Biochemist: The target is a Hyphomicrobiales protein of the histidine phosphatase superfamily (Branch 1), possibly just one domain: MDRPAMASVFRMRHAPATVSGVRSTGQGQADPVIRVHSLGEAIRFVANAYPNYDIGTVAIDCGDPSIPRLGSLEVRALWREYGERLTQE

The starting binder is a 64-residue minibinder: MSFEELKERVRRLAEREGATIIDDTDEAMQVQLPEGKYSRHLLVLKNGQIFVFEVERPGAEALQ

A model of the two together, with the target as the first chain:
Amino acid sequence: MDRPAMASVFRMRHAPATVSGVRSTGQGQADPVIRVHSLGEAIRFVANAYPNYDIGTVAIDCGDPSIPRLGSLEVRALWREYGERLTQE
Amino acid sequence: MSFEELKERVRRLAEREGATIIDDTDEAMQVQLPEGKYSRHLLVLKNGQIFVFEVERPGAEALQ
């Protein structure tokens, strides 16, 4: 994921987001759609909630069409670059 | 605050809100408050991280 694209995601970190393609590891239940208050929180959830969720097929979408669909690789890059700043401000 | 103290506060919240504890381990606690099309979840990890999110209830889309 290139730096201009990461900067766009960071700028939009407060926008509402949905997470799909996540499976619960603790209950074996399929979770079809997860809504998260903000894109930054969605990235944090995917990057850090591993004990309860398998993120291998994850996708994060937000309401801004300029923001690409984010998979696990994009999430890892964003979390590595920005970390907790994604949920701050 | 210890993780056990944090879990106790979450249990009290769950009792007040009529929430269901769906996971309670040494590493995590998760509670569910069903509402309408989506249920609200609170997930608390031993490292102190807290996640609040909504999960689409099974069958909600099929009711369209």
């Amino acid at each position: 994921m290139d730096r201009p694209a990461m900067a766009s995601v960071f700028r939009m970190r407060h926008a509402p987001a949905t997470v799909s393609g996540v499976r619960s590891t603790g209950q074996g239940q399929a979770d079809p759609v997860i809504r998260v208050h903000s894109l930054g929180e969605a990235i944090r959830f995917v990057a850090n909630a591993y004990p309860n969720y398998d993120i291998g097929t994850v996708a994060i979408d937000c309401g801004d069409p300029s923001i690409p669909r984010l998979g696990s690789l994009e999430v890892r890059a964003l979390w590595r670059e920005y970390g907790e700043r994604l949920t701050q401000e | 605050m210890s993780f056990e103290e944090l879990k106790e506060r979450v249990r009290r919240l769950a009792e007040r809100e009529g929430a269901t504890i769906i996971d309670d381990t040494d590493e995590a606690m998760q509670v569910q408050l069903p509402e309408g099309k989506y249920s609200r979840h609170l997930l608390v990890l031993k490292n102190g991280q807290i996640f609040v999110f909504e999960v689409e209830r099974p069958g909600a889309e099929a009711l369209q």

Nothing here has been made or tested, and all structures and binding effects are predictions.

The first round mutates the binder's isoleucine 22 to glutamine. Is that a gain, a loss or neutral for binding?

Structural biologist: A large predicted loss. Ile22, in the binder's first strand, has no stable target contact, yet the mutant cannot be placed reliably. Perhaps a polar side chain there unsettles the binder's own fold.

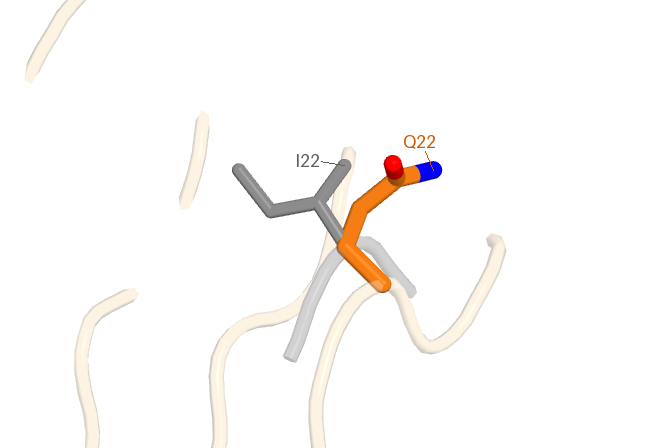
Isoleucine 22 to glutamine, with the old side chain gray and the new orange; target residues, blue elsewhere, are too distant to appear. Each close-up shows one of several predicted models, with close polar atoms joined by dashes; a bond that most other predictions lack is treated as absent in the text.

Biochemist: Would phenylalanine 53 to tyrosine, with valine 55 to glutamate, mature affinity?

Structural biologist: No, predicted affinity erodes sharply. In the binder's fourth strand, Phe53 nestles against the target's Ile34, Phe45 and Tyr53, while Val55 grazes its Val33 and Ile34. The mutant has no dependable binding mode. Either a hydroxyl or a charge could be costly on this greasy patch.

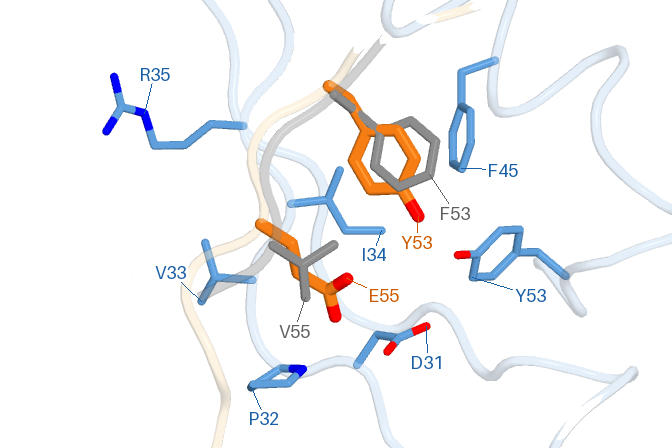
Phenylalanine 53 to tyrosine and valine 55 to glutamate, overlaid on the earlier pose near target Val33, Ile34, Phe45 and Tyr53.

Biochemist: What do glutamine 30 to serine and phenylalanine 51 to tyrosine do to affinity?

Structural biologist: They greatly reduce it in the prediction. The binder's Gln30, in strand two, hydrogen-bonds to target Asn52 and Tyr53; its Phe51, in strand four, rests against target Arg44, Phe45, Asn48 and Ala49. The mutant's position is uncertain. Serine may be too short, but the effects cannot be separated.

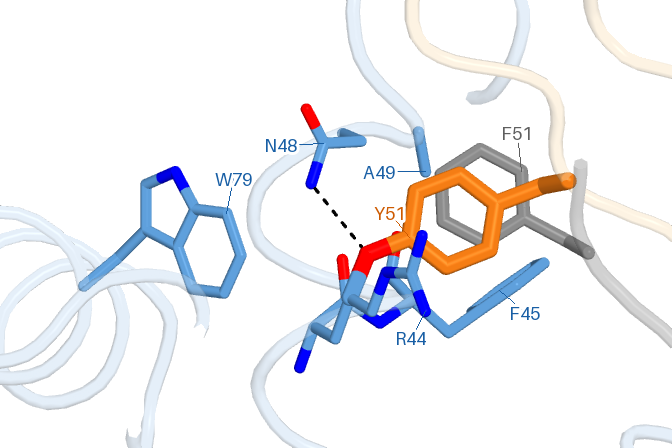
Phenylalanine 51 to tyrosine, beside target Arg44, Phe45, Asn48 and Ala49.

Biochemist: Does phenylalanine 51 to methionine, alone, make the binder stick better?

Structural biologist: No, modelled binding is much worse. A flexible chain replaces the ring lying along the target's helix, and no convincing complex emerges. Hydrophobic character alone seems insufficient here.

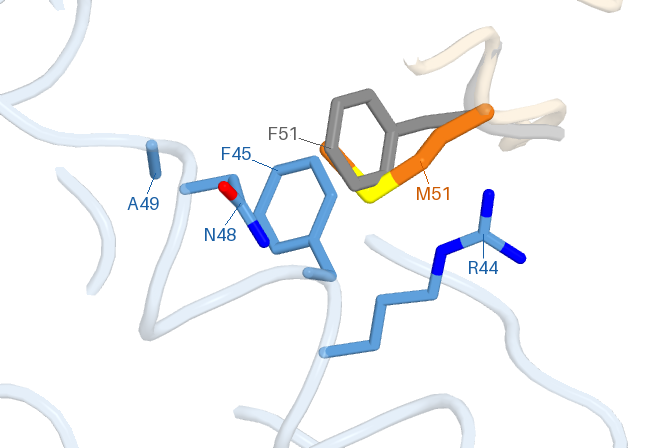
Phenylalanine 51 to methionine, beside target Arg44, Phe45, Asn48 and Ala49.

Biochemist: Evaluate alanine 28 to glycine together with phenylalanine 53 to tyrosine.

Structural biologist: Computed affinity falls steeply. The binder's Ala28 only brushes target Asn52, but glycine could loosen the second strand, and tyrosine again brings a hydroxyl to the hydrophobic patch. The fit becomes unreliable, and either could be responsible.

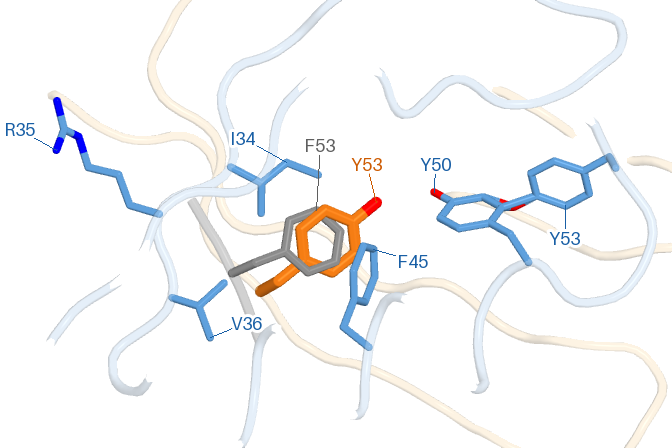
Phenylalanine 53 to tyrosine, near target Ile34, Phe45, Tyr50 and Tyr53.

Biochemist: How would you label phenylalanine 53 to tryptophan plus glutamate 56 to glutamine?

Structural biologist: As a heavy predicted loss. The binder's Glu56 pairs with target Val33 through backbone hydrogen bonds, which glutamine could also make. The mutant finds no clear placement, so I suspect the larger ring, though this pair cannot establish that.

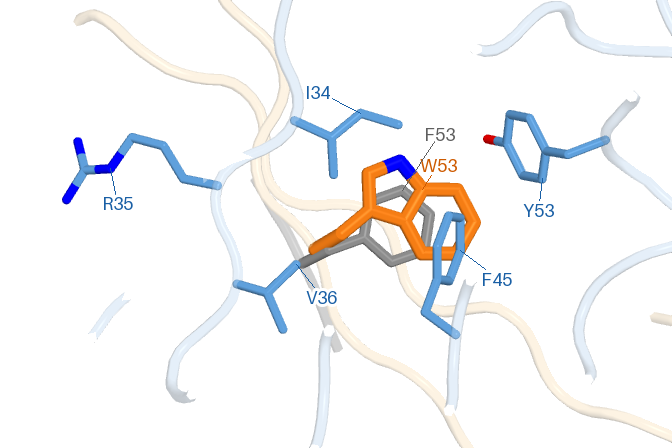
Phenylalanine 53 to tryptophan, overlaid on the earlier pose near target Ile34, Phe45 and Tyr53.

Biochemist: Is phenylalanine 53 to tryptophan by itself affinity-maturing?

Structural biologist: No, it badly erodes predicted affinity. This mutation alone is enough to leave the complex uncertain. The space among the target's Ile34, Phe45 and Tyr53 probably suits a phenyl ring and little more.

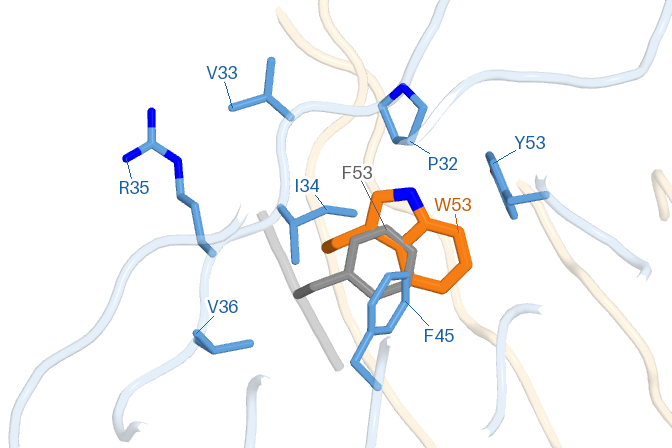
Phenylalanine 53 to tryptophan, among target Ile34, Val36, Phe45 and Tyr53.

Biochemist: What happens to affinity with aspartate 23 to asparagine and glutamine 49 to glutamate?

Structural biologist: It is predicted to drop a long way. The binder's Asp23 hydrogen-bonds to target Asn52, while its Gln49 hydrogen-bonds to target Arg44 and leans on Asn48. Glutamate beside arginine sounds attractive, but no trustworthy arrangement appears, and the contacts don't explain why.

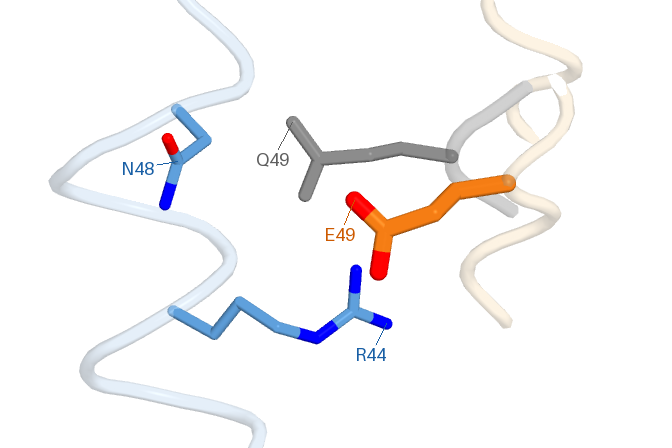
Glutamine 49 to glutamate, overlaid on the earlier pose beside target Arg44 and Asn48.

Biochemist: Do glutamine 30 to glutamate and glutamate 56 to leucine help it stick?

Structural biologist: Yes, predicted binding improves, and this becomes the current lead. The binder's Glu30 keeps the hydrogen bonds to target Asn52 and Tyr53 and now also lies against that tyrosine. Its Leu56 retains the backbone pairing with target Val33, adds side-chain contact there, and gains a backbone hydrogen bond to target Gln29.

Elsewhere, binder Tyr38 hydrogen-bonds to target Arg35, and binder Pro58 meets target Gln29. Leucine plausibly suits a valine neighbor better than a charge does, but neither mutation can take sole credit.

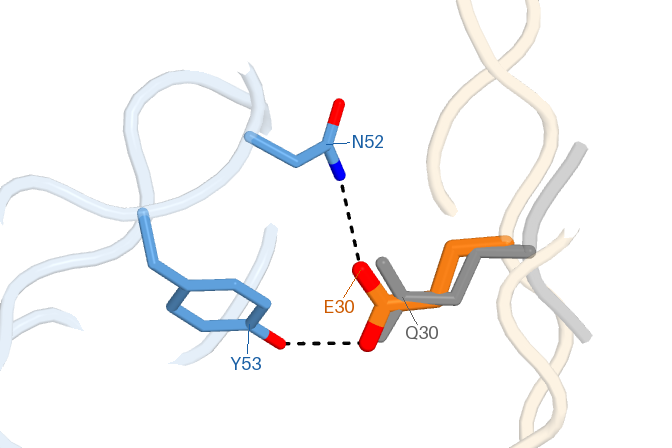
Glutamine 30 to glutamate, beside target Asn52 and Tyr53.

Biochemist: On that lead, assess glutamate 30 to tyrosine with tyrosine 38 to arginine.

Structural biologist: Expected affinity decreases sharply, and the docking becomes doubtful. A bulky ring replaces the carboxylate that bonds to target Asn52 and Tyr53. In the binder's third strand, arginine replaces the tyrosine lying against target Arg35, possibly setting like charges together.

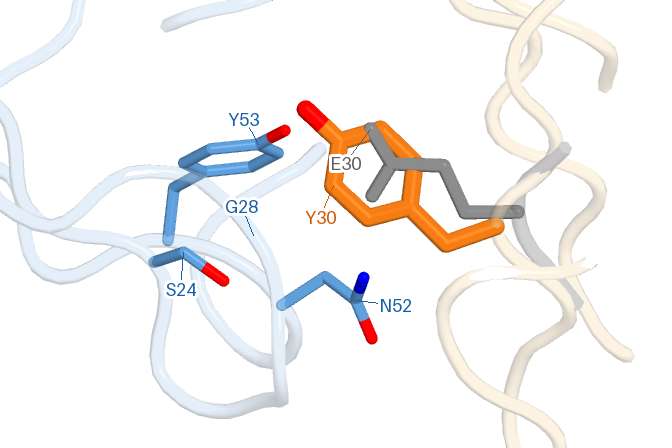
Glutamate 30 to tyrosine, overlaid on the earlier pose near target Asn52 and Tyr53.

Biochemist: Proline 58 to glycine with glutamate 61 to valine: gain, loss or neutral?

Structural biologist: A large computed loss. Both sit in a binder loop. Glycine gives up the proline's contact with target Gln29, and position 61 stays unengaged. The binder shifts, losing its Asp23 bond to target Asn52 and its Tyr38 hold on target Arg35. New contacts with the target's Val33, Arg35 and Asn48 apparently don't compensate. Proline's rigidity may have steadied the arrangement.

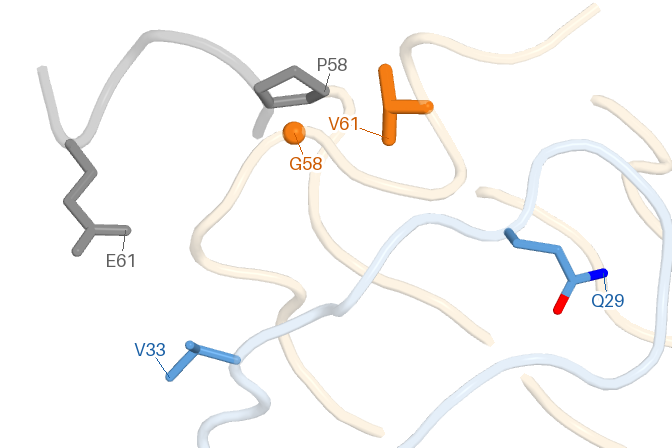
Proline 58 to glycine and glutamate 61 to valine, near target Gln29 and Val33.

Biochemist: Would glutamate 61 to threonine count as maturation?

Structural biologist: No, predicted affinity stays roughly flat. Neither side chain makes lasting contact with the target, which probably explains the indifference. The current lead keeps glutamate.

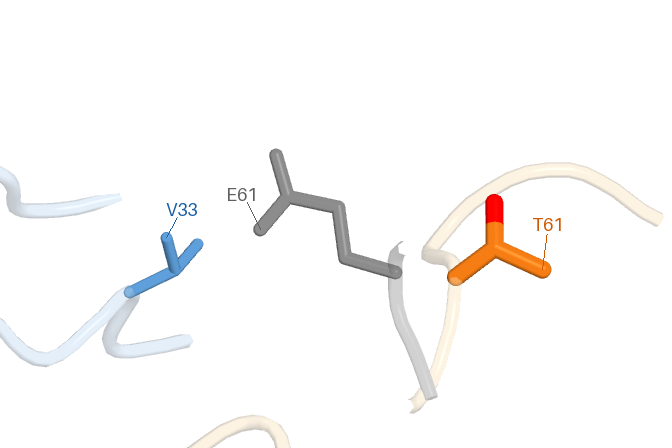
Glutamate 61 to threonine, with target Val33.

Biochemist: What does valine 44 to isoleucine do to affinity?

Structural biologist: It raises it in the prediction, so isoleucine joins the current lead. This third-strand position has no persistent target contact before or after, although binder Phe51 picks up contact with target Ala49, as in the starting design. The extra methylene may improve the binder's internal packing, an indirect effect the contacts cannot confirm.

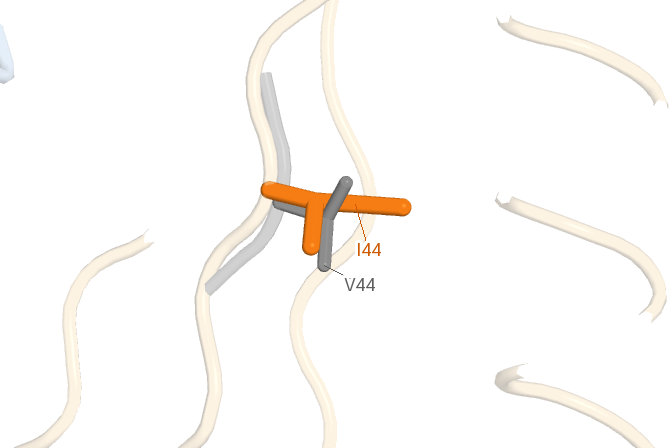
Valine 44 to isoleucine, with no target residue near enough to draw.

Biochemist: Does it stick better with glutamate 30 to aspartate and leucine 43 to isoleucine?

Structural biologist: No, binding is predicted to be far worse, with no well-defined complex. The binder's Glu30 and Leu43 both engage target Asn52 and Tyr53. Aspartate keeps the charge but shortens the reach, and isoleucine branches closer to the backbone. Either could spoil a close fit.

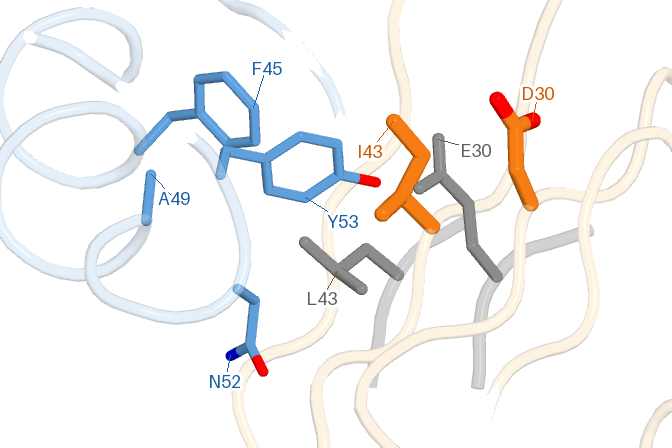
Leucine 43 to isoleucine and glutamate 30 to aspartate, near target Phe45, Ala49, Asn52 and Tyr53.

Biochemist: Evaluate glutamate 35 to leucine alongside phenylalanine 51 to serine.

Structural biologist: Predicted affinity increases, and both enter the current lead. Binder position 35 stays clear of the target. Its Ser51 only skims target Arg44 and Asn48, giving up the ring's broad contact. The binder also loses the hydrogen bonds from Gln49 and the Ile50 backbone to target Arg44, and Leu43's contact with target Tyr53. In exchange, its Ala28 meets target Pro51 and its Leu45 meets target Asn48.

A small residue may let the sheet settle differently against the helix, which methionine or tyrosine might not allow. But the background has changed, and Leu35 could be contributing.

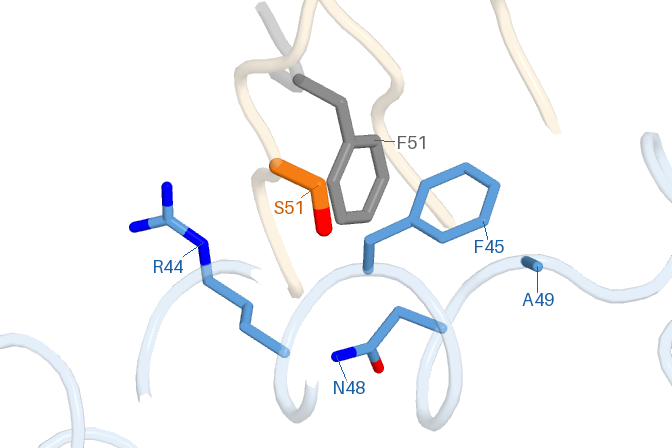
Phenylalanine 51 to serine, beside target Arg44, Phe45, Asn48 and Ala49.

Biochemist: What label fits phenylalanine 53 to tyrosine with valine 55 to tyrosine?

Structural biologist: A severe predicted loss, with no credible placement. The binder's Val55 lightly contacts target Pro32, Val33, Ile34 and Tyr53, where a ring may crowd things. Tyrosine at binder position 53 again accompanies a loss, though it never appears alone.

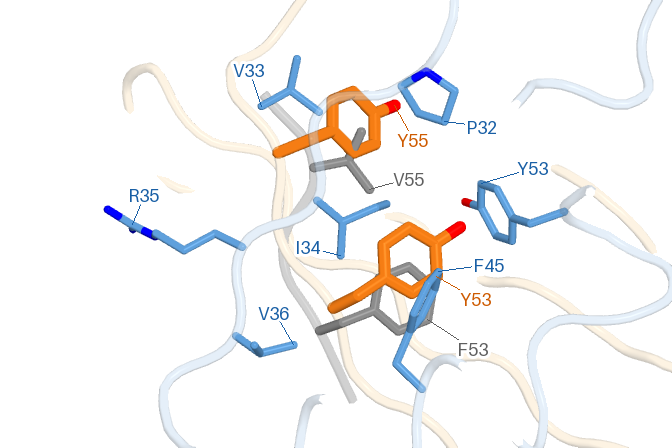
Phenylalanine 53 and valine 55 each to tyrosine, overlaid on the earlier pose near target Pro32, Ile34, Phe45 and Tyr53.

Biochemist: Do tyrosine 38 to phenylalanine and leucine 56 to methionine mature affinity?

Structural biologist: No, modelled affinity erodes, though less drastically. The binder's Phe38 still lies against target Arg35, and its Met56 keeps both backbone pairing and side-chain contact with target Val33. The contacts don't account for the decline.

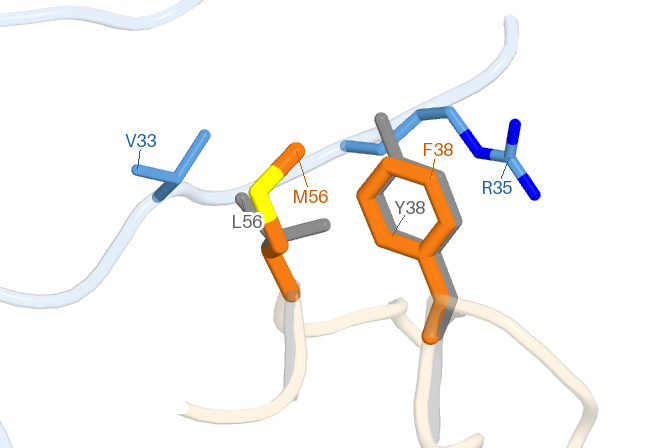
Leucine 56 to methionine and tyrosine 38 to phenylalanine, beside target Val33 and Arg35.

Biochemist: And what do tyrosine 38 to isoleucine and valine 52 to leucine do?

Structural biologist: They reduce predicted affinity greatly. The binder's Ile38 hardly reaches target Arg35, perhaps lacking the flat face that a ring offers arginine. Its Val52 has a backbone hydrogen bond to target Arg44, which dwindles to a glancing contact with leucine. Either could matter.

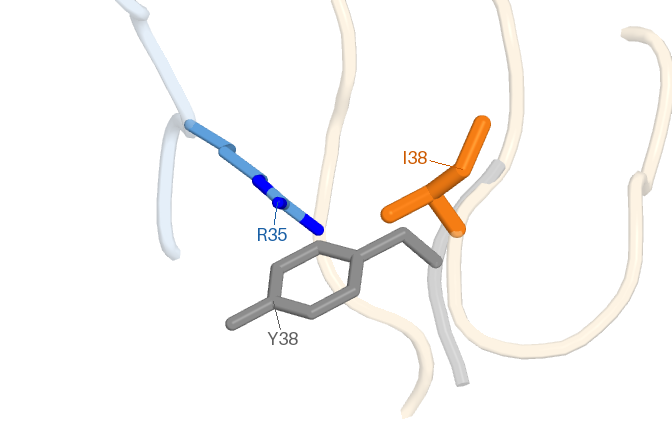
Tyrosine 38 to isoleucine, beside target Arg35.

Biochemist: Which design comes out best overall?

Structural biologist: The one carrying glutamine 30 to glutamate, glutamate 35 to leucine, valine 44 to isoleucine, phenylalanine 51 to serine and glutamate 56 to leucine. It is predicted to bind far better than the starting design, with a confidently modelled interface.

Its sequence is: MSFEELKERVRRLAEREGATIIDDTDEAMEVQLPLGKYSRHLLILKNGQISVFEVLRPGAEALQ

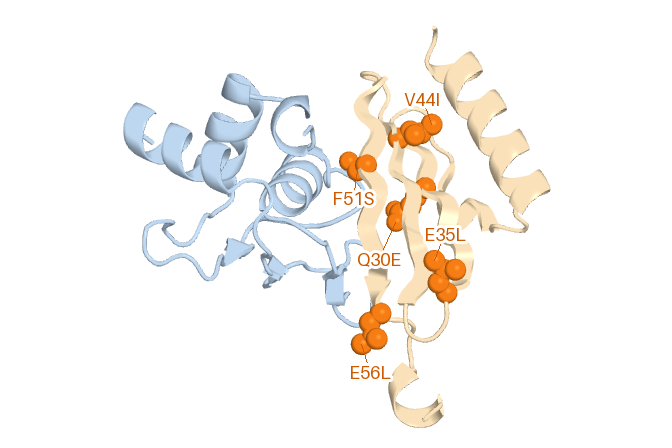
The whole final complex, target pale blue and binder pale orange, with mutated side chains as orange spheres.

Biochemist: So what does this target want from a binder?

Structural biologist: The predictions favor pairing with its exposed strand, through the backbones of binder Glu54 and Leu56 with target Arg35 and Val33. Glu54 adds a salt bridge to that arginine and a hydrogen bond to target His37. They also favor leucine at 56 against the valine, tyrosine at 38 against the arginine, and phenylalanine at 53 among target Ile34, Phe45 and Tyr53.

Target Asn52 is served by hydrogen bonds from binder Asp23 and Glu30, the latter also reaching target Tyr53. Binder Leu43 and Ala28 lie against target Asn52 and Pro51. Along the target's helix, binder Leu45 and Gln49 meet Asn48, and the binder's Val52 backbone bonds to Arg44. Serine can serve at binder position 51, at least alongside Leu35. Away from the interface, isoleucine is favored at binder positions 22 and 44.

The clearest things to avoid in the binder are tryptophan at 53, methionine at 51 and glutamine at 22. On evidence from paired mutations only, the predictions also discourage tyrosine at 53, shorter or bulkier residues at 30, charge or bulk at 55, and replacing Tyr38 or Pro58.